# Fitting an antibody around a loop phenylalanine of copper resistance protein C

A phenylalanine projects from a loop of copper resistance protein C, from Enterobacteriaceae, beside a stretch of β-sheet and several charged side chains. An antibody Fv was modelled against this site. All structures and binding effects described here are computed predictions, not experimental findings.

Target sequence: MRHLTHQYPAANAQVTAAPQAITLNFSEGVETGFSGAKITGPKNENIKTLPAKRNEQDQKQLIVPLADSLKPGTYTVDWHVVSVDGHKTKGHYTFSVK

Starting Fv: VH: QVQLVESGGGVVQPGRSLRLSCAASGFTIDDSFMHWVRQTTGKGLEWVAIIIPFIDIEYYADSVKGRLTISRDNSKNTLYLQMNSLRVEDTALYYCARTTVRSGGTFKLRFIWGQGTMVTVSS VL: DIQMTQSPSTLSASVGDRVTITCRASQSISNYLAWYQQKPGKAPNLLIYKASNLQSGVPSRFSGSGSGTEFTLTISSLQPDDFATYYCQQYEVLFTFGQGTRVEIK

Predicted structure:
Amino acid sequence: MRHLTHQYPAANAQVTAAPQAITLNFSEGVETGFSGAKITGPKNENIKTLPAKRNEQDQKQLIVPLADSLKPGTYTVDWHVVSVDGHKTKGHYTFSVK
Amino acid sequence: QVQLVESGGGVVQPGRSLRLSCAASGFTIDDSFMHWVRQTTGKGLEWVAIIIPFIDIEYYADSVKGRLTISRDNSKNTLYLQMNSLRVEDTALYYCARTTVRSGGTFKLRFIWGQGTMVTVSS
Amino acid sequence: DIQMTQSPSTLSASVGDRVTITCRASQSISNYLAWYQQKPGKAPNLLIYKASNLQSGVPSRFSGSGSGTEFTLTISSLQPDDFATYYCQQYEVLFTFGQGTRVEIK
Repeated sequence: MRHLTHQYPAANAQVTAAPQAITLNFSEGVETGFSGAKITGPKNENIKTLPAKRNEQDQKQLIVPLADSLKPGTYTVDWHVVSVDGHKTKGHYTFSVK
Repeated sequence: QVQLVESGGGVVQPGRSLRLSCAASGFTIDDSFMHWVRQTTGKGLEWVAIIIPFIDIEYYADSVKGRLTISRDNSKNTLYLQMNSLRVEDTALYYCARTTVRSGGTFKLRFIWGQGTMVTVSS
Repeated sequence: DIQMTQSPSTLSASVGDRVTITCRASQSISNYLAWYQQKPGKAPNLLIYKASNLQSGVPSRFSGSGSGTEFTLTISSLQPDDFATYYCQQYEVLFTFGQGTRVEIK
């Protein structure tokens, strides 16, 4: 079963400190070069990210580093991943920065 | 059945632009992981770019960031590489390549390649 | 980008020889390393994925080993069909090929 189990920032969360990265945890390991997240800001702008990478200590966690600090507002995350068994899954959620 | 045919290569001067095309047949590129990879006798194979389907995120090698842009037109089933501010170091045979992801077992990094189109950058 | 360094750049060998090619990554790539074989005028073919798994249809004389930053492709007894150029490729963070190793007949 291949699905997002949790994320940071959490769906619908309001965080007070702008994160340096989005993390996405899955039920299986991920193929990073075929996985990623598109982040859309409160003014519908594309948020610049660095290439997704795997957590060295948790092969089921995808890390999407942010290029710049996020300003206050609501962000939409659209994600697409390939699991190590070749399944493709996708989804979306939002979070806010105060 | 699956075929990738590159075109648009040629001889150009440094600083000029060129657009490469890759016509796909036998599959649709709208749900495929498509790449550009280039090859020279001196440096061998060099991965250039990928476009991830659905979310259309593009990733690039450091050597080409800001100058080369991958894109696609799903209605024409065609992949593109826009090459700007060309340098002598960009001289290479440019391949369009596809990675398909099949469920079950273990993921394998297997490419299906076109024949390549030659780009020569010289004064 | 993660740098991949292959050695040697060229290797001369005879049929029957044991051939070893090494690939070093500039940072850990765990076991996300593939090996490819390419003959002149042909597209590269996958030999090994995830550092040590033999692709279907590849002869058992090919093997891969290593993890982290150091990886090895071994051909236990070189055959005439094995004279080609070999590339490693990391796929832990995006993709990087090594510069290639050309295996020539001695």

HC and LC mark residues of the antibody's heavy and light chains, numbered sequentially along each chain. Initially, HC Phe33, Ile50, Ile52, Thr99, Phe107 and Leu109, together with LC Phe95, surrounded target Phe34. CDR-H2 lay across the sheet, while the LC met target Glu31 and Arg54. Each trial was built on and compared with the template, the best design up to that point.

## Trial 1: HC F33Q

Predicted affinity fell sharply with HC F33Q. The original CDR-H1 ring had rested against target Phe34, His80, Val82 and Lys88, whereas the variant could not be placed reliably. A flexible, polar glutamine probably covered this largely nonpolar patch poorly.

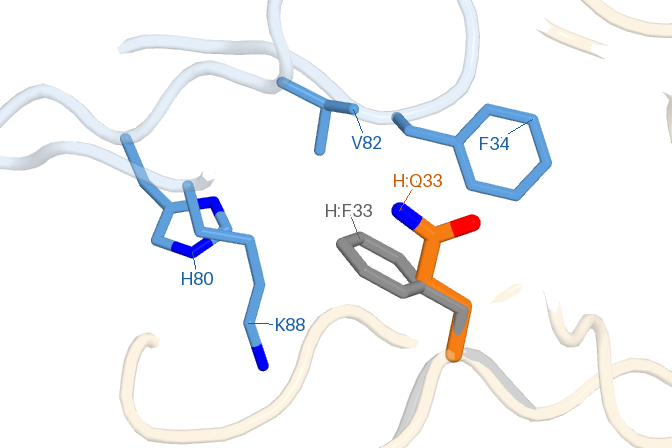
HC F33Q overlaid on the template's pose near target Phe34, His80, Val82 and Lys88, with the old side chain gray, the new one orange and target residues blue. In every panel, a dashed line is a polar contact in that particular model; only those that persist from model to model count as bonds in the text.

## Trial 2: HC I55G / LC Y32R

This pair caused a large fall in predicted affinity. HC Ile55 in CDR-H2 had covered target Gly36, Asp78 and His80, and LC Tyr32 in CDR-L1 had packed against and hydrogen-bonded to target Arg54. No dependable complex emerged. Glycine removed a side chain and arginine added positive charge, but their effects could not be separated.

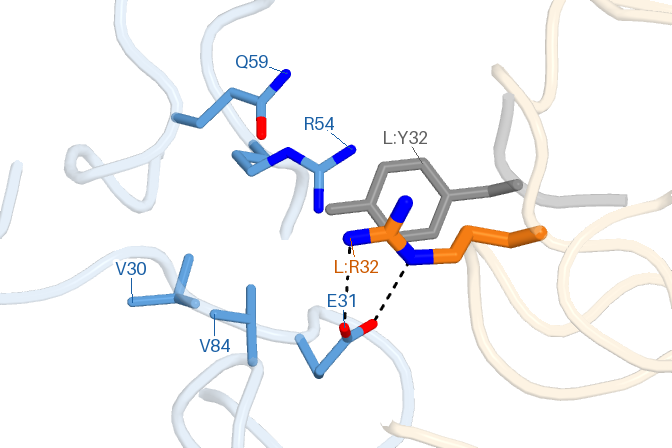
LC Y32R with target Val30, Glu31, Arg54 and Val84.

## Trial 3: HC G104W

Tryptophan at HC 104 lowered predicted affinity steeply. The CDR-H3 glycine had formed a main-chain hydrogen bond with the backbone of target Asp85. The variant's placement was uncertain, perhaps because this close approach needed glycine's small size or conformational freedom.

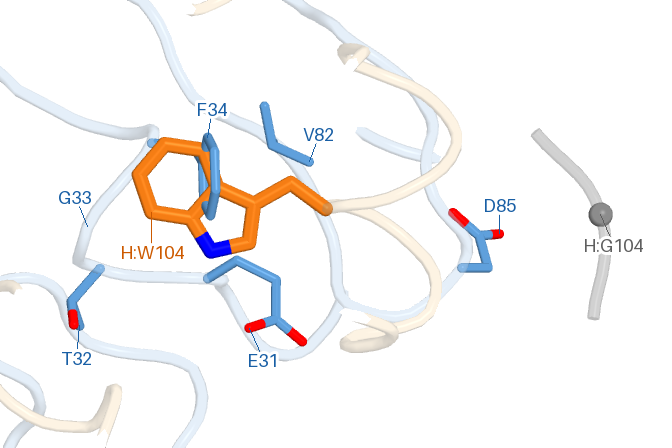
HC G104W overlaid on the template's pose near target Phe34, Val82 and Asp85.

## Trial 4: HC S103N/F107L

With these two CDR-H3 changes, predicted affinity fell far below the template's. HC Ser103 had touched target His87, while HC Phe107 had lain against target Glu31 and Phe34 and bonded backbone to backbone with Val84. No convincing arrangement replaced these contacts. Either the larger asparagine or the loss of the ring could have disturbed the loop.

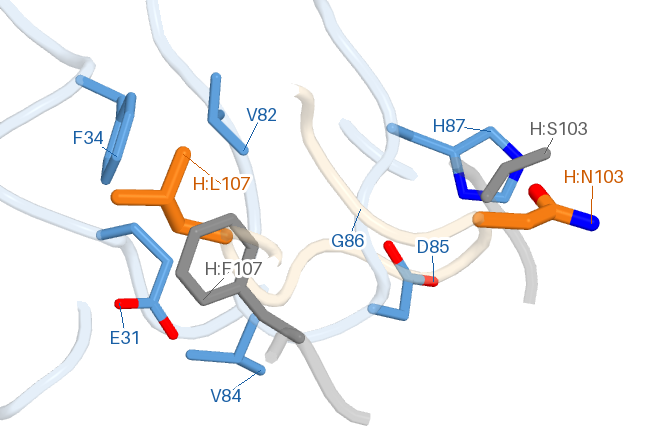
HC S103N/F107L overlaid on the template's pose near target Glu31, Phe34, Val84 and His87.

## Trial 5: LC Y32E

LC Y32E brought a steep fall in predicted affinity and left the binding mode unresolved. Glutamate might seem a natural replacement for a tyrosine touching target Arg54. However, target Glu31 also lay nearby, so repulsion between the acids may have outweighed any attraction to the arginine.

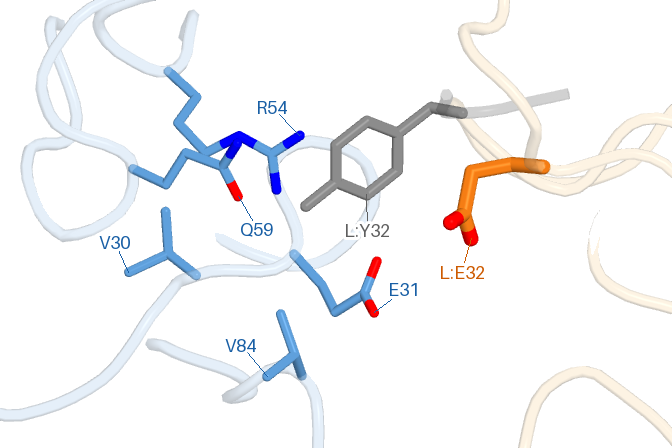
LC Y32E with target Val30, Glu31 and Arg54.

## Trial 6: HC F54L / LC Y91E

Predicted affinity dropped heavily when these changes were combined. HC Phe54 in CDR-H2 had leaned on target His80, and LC Tyr91 in CDR-L3 had only grazed target Glu31 and Thr32. The variant had no trustworthy orientation. Lost aromatic packing and a new acid near target Glu31 were both plausible causes.

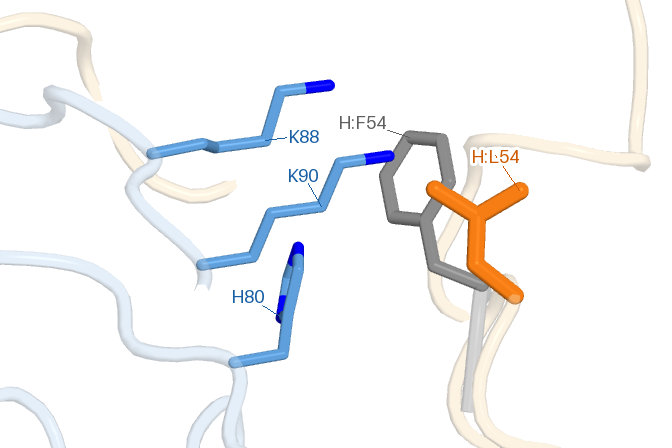
HC F54L overlaid on the template's pose near target His80, Lys88 and Lys90.

## Trial 7: HC F33L / LC F95L

Two leucines in place of phenylalanines sharply reduced predicted affinity. Both rings had contacted target Phe34, with LC Phe95 of CDR-L3 also covering target Gly33. The complex became too uncertain to interpret. Leucine preserved hydrophobicity, which suggested that ring size or flatness mattered at one or both positions.

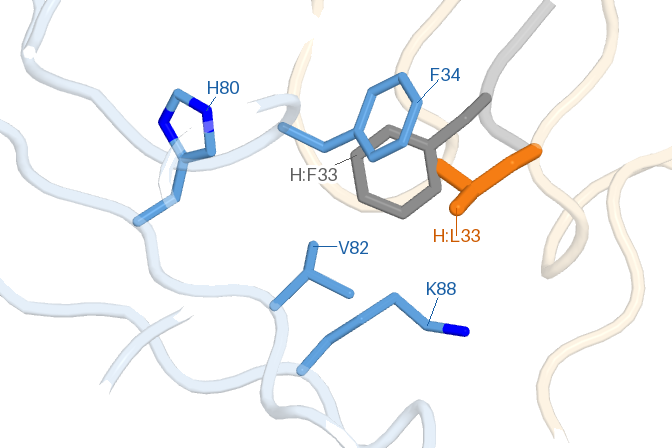
HC F33L with target Phe34, His80, Val82 and Lys88.

## Trial 8: HC T99W/F107Y

A large fall in predicted affinity followed HC T99W/F107Y. Both original CDR-H3 residues had bordered target Phe34, and the variant found no clear placement. Tryptophan may have crowded the pocket, or the tyrosine hydroxyl may have lacked room or a partner.

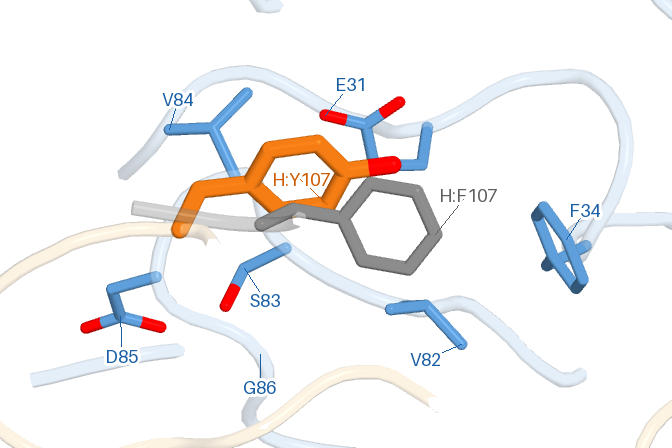
HC F107Y overlaid on the template's pose near target Glu31, Phe34, Val84 and Asp85.

## Trial 9: HC H35Y/Y59L

These changes also lowered predicted affinity greatly. HC His35 in CDR-H1 had just brushed target Phe34, and HC Tyr59 in CDR-H2 had rested on target Pro51. Aromatic rings pack well against proline, so leucine may have sacrificed a useful contact. Without a reliable model, crowding by the new tyrosine remained equally possible.

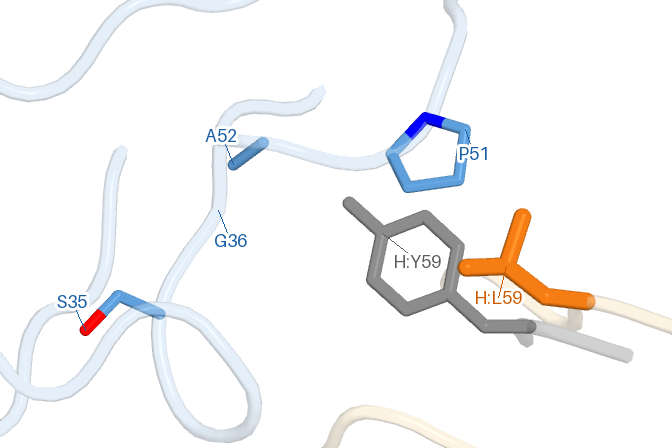
HC Y59L overlaid on the template's pose near target Gly36, Pro51 and Ala52.

## Trial 10: LC E92R

Reversing the charge at LC 92 made predicted affinity fall sharply. The CDR-L3 glutamate had formed a salt bridge with target Arg54, while its backbone hydrogen-bonded to target Thr32. The variant could not be positioned with confidence, consistent with an attraction having become a repulsion.

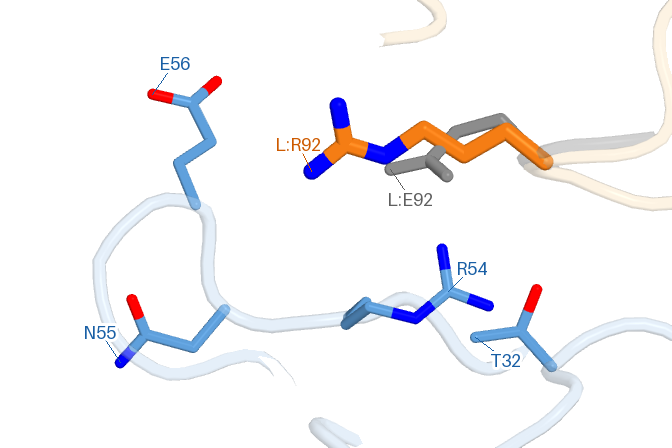
LC E92R overlaid on the template's pose near target Thr32, Arg54 and Glu56.

## Trial 11: HC F33I / LC F95Y

Predicted affinity was much lower for this pair. Both changes altered rings that had flanked target Phe34, and no well-defined complex resulted. Isoleucine substituted a branched shape for a flat one, and tyrosine added a hydroxyl in close quarters. Either could have spoiled the fit.

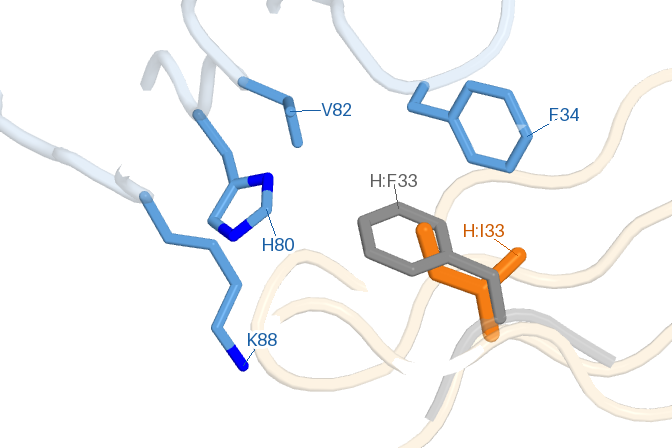
HC F33I overlaid on the template's pose near target Phe34, His80, Val82 and Lys88.

## Trial 12: HC F33K

Lysine at HC 33 lowered predicted affinity. The Fv adopted a different pose, in which the lysine hydrogen-bonded to target Gln20 and the Leu66 backbone and touched Ala67. These contacts evidently did not make up for leaving the patch around target Phe34, which probably suited a charged side chain poorly.

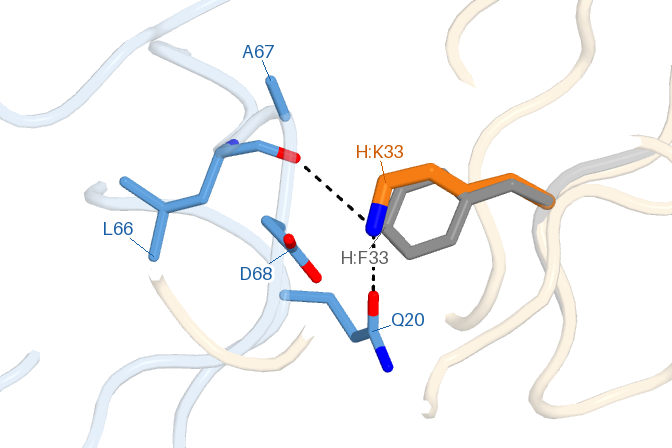
HC F33K near target Gln20, Leu66 and Ala67, with the template overlaid on the new pose.

## Trial 13: LC F95N

On its own, LC F95N produced a large fall in predicted affinity, with no credible binding geometry. The small, polar asparagine presumably could not replace the ring's cover over target Gly33 and Phe34.

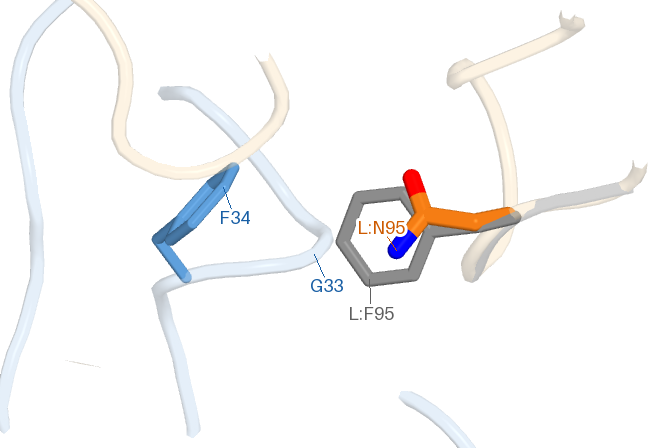
LC F95N overlaid on the template's pose near target Gly33 and Phe34.

## Trial 14: LC S30N/F95Y

Predicted affinity fell a long way with LC S30N/F95Y. The Fv shifted, leaving LC Tyr95 only skimming target Leu50, where the phenylalanine had covered target Gly33 and Phe34. LC 30 in CDR-L1 made no consistent contact before or after, making the added hydroxyl the likelier cause, although it was not tested alone.

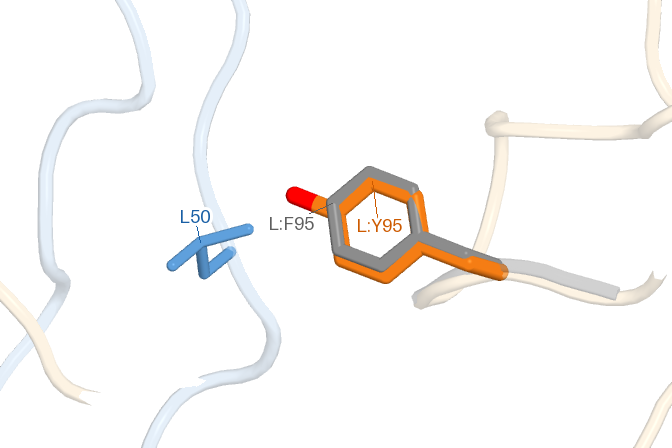
LC F95Y near target Leu50, with the template overlaid on the new pose.

## Trial 15: LC E92D

Shortening the acid at LC 92 raised predicted affinity. Aspartate kept the salt bridge to target Arg54 and the backbone bond to Thr32, and now also packed against the arginine. The LC Ser28 backbone gained a hydrogen bond to that arginine as LC Tyr32 lost its own, and LC Phe95 slipped off target Gly33. The shorter side chain may have held target Arg54 more snugly. This variant became the template.

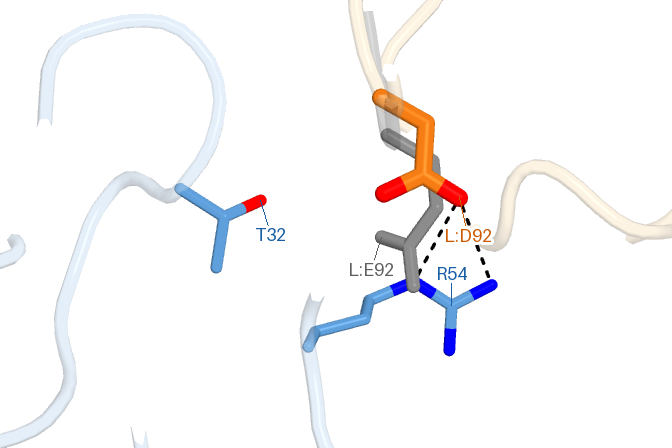
LC E92D with target Thr32 and Arg54.

## Trial 16: HC I57D / LC Y32R

Predicted affinity rose with this pair, and both changes were carried forward. LC Tyr32 had by now only grazed the target. Arginine instead hydrogen-bonded to the target Val30 backbone and replaced LC Lys50 in a salt bridge with target Glu31, despite lying near the like-charged Arg54. In CDR-H2, HC Asp57 barely reached target Ala37 and Lys38, against which isoleucine had packed.

The new contacts pointed toward the arginine, but neither change was isolated. Its different showing in trial 2 could have reflected the glycine at HC 55 there, or the LC Asp92 now present.

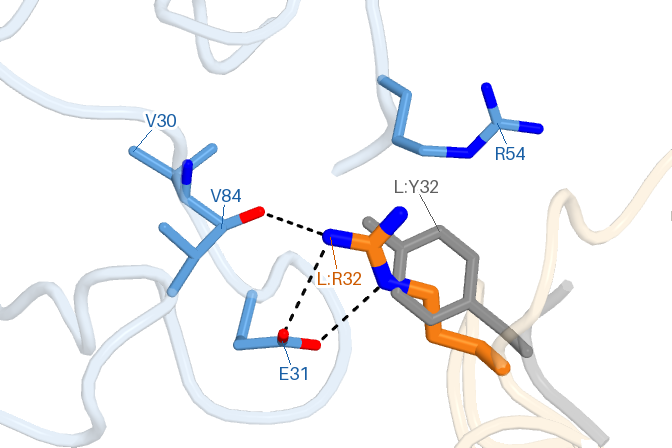
LC Y32R with target Val30, Glu31, Arg54 and Val84.

## Trial 17: HC F54N/V101T

These polar replacements left predicted affinity essentially unchanged. HC Asn54 gave up most of the phenylalanine's contact with target Lys90. In CDR-H3, HC Thr101 retained valine's packing on target Phe34 and Val82 and added a hydrogen bond to the Gly86 backbone. Elsewhere, LC Arg32 lost its bond to target Val30. Gains and losses may have cancelled, and the template was retained.

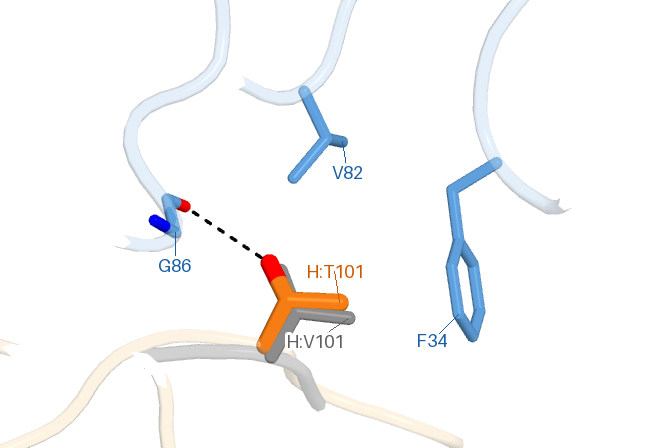
HC V101T with target Phe34, Val82 and Gly86.

## Trial 18: HC I55L / LC V93Y

Together, these changes increased predicted affinity and were kept. HC Ile55 had rested on target His80, whereas leucine spread across target Ala37, Lys38, Asp78, Trp79 and His80, and its backbone hydrogen-bonded to Lys38. In CDR-L3, LC Tyr93 extended valine's contact with target Lys53 to Pro51 and Ala52. HC Asp57 gained a hydrogen bond to target His80, although LC Asp92 lost some bonding to target Thr32 and Gly33. Broader packing on both sides of the site probably explained the rise, but the credit could not be divided.

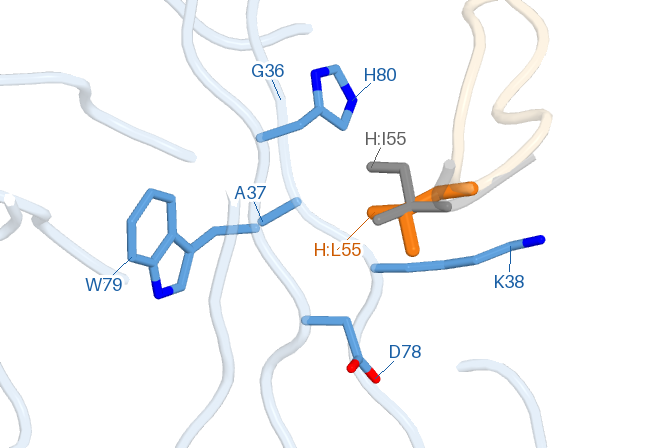
HC I55L with target Ala37, Lys38, Asp78, Trp79 and His80.

## The resulting design

The best design carried HC I55L/I57D and LC Y32R/E92D/V93Y. Its interface was modelled with confidence, and its predicted affinity was far above that of the starting Fv.

Final Fv: VH: QVQLVESGGGVVQPGRSLRLSCAASGFTIDDSFMHWVRQTTGKGLEWVAIIIPFLDDEYYADSVKGRLTISRDNSKNTLYLQMNSLRVEDTALYYCARTTVRSGGTFKLRFIWGQGTMVTVSS VL: DIQMTQSPSTLSASVGDRVTITCRASQSISNRLAWYQQKPGKAPNLLIYKASNLQSGVPSRFSGSGSGTEFTLTISSLQPDDFATYYCQQYDYLFTFGQGTRVEIK

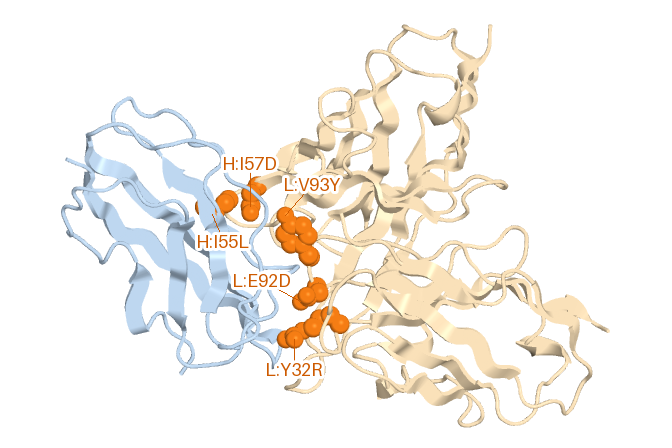
The whole final complex, with the target pale blue, the Fv pale orange and side chains that differ from the start as orange spheres.

## What the predictions favored at this site

Target Phe34 called for a close-fitting, largely nonpolar pocket. The predictions favored phenylalanine at HC 33 and LC 95, supported by HC Thr99, Val101 and Leu109. They also favored leaving HC Gly104 and Phe107 intact beside the target loop containing Asp85, although HC 107 was only changed in pairs.

The charged edge was best served by a short acid at LC 92 facing target Arg54 and, in that setting, arginine at LC 32 facing target Glu31. At the margins, the preferred combination placed HC Leu55 over the sheet, HC Asp57 beside target His80, and HC Tyr59 and LC Tyr93 against target Pro51. HC 54 and 101 tolerated polar residues when changed together.

The predictions argued against replacing the rings around target Phe34, even conservatively, and against bulk at HC 104, an acid at LC 32 or a positive charge at LC 92. They favored preserving the aromatic centre while refining charge and packing around it.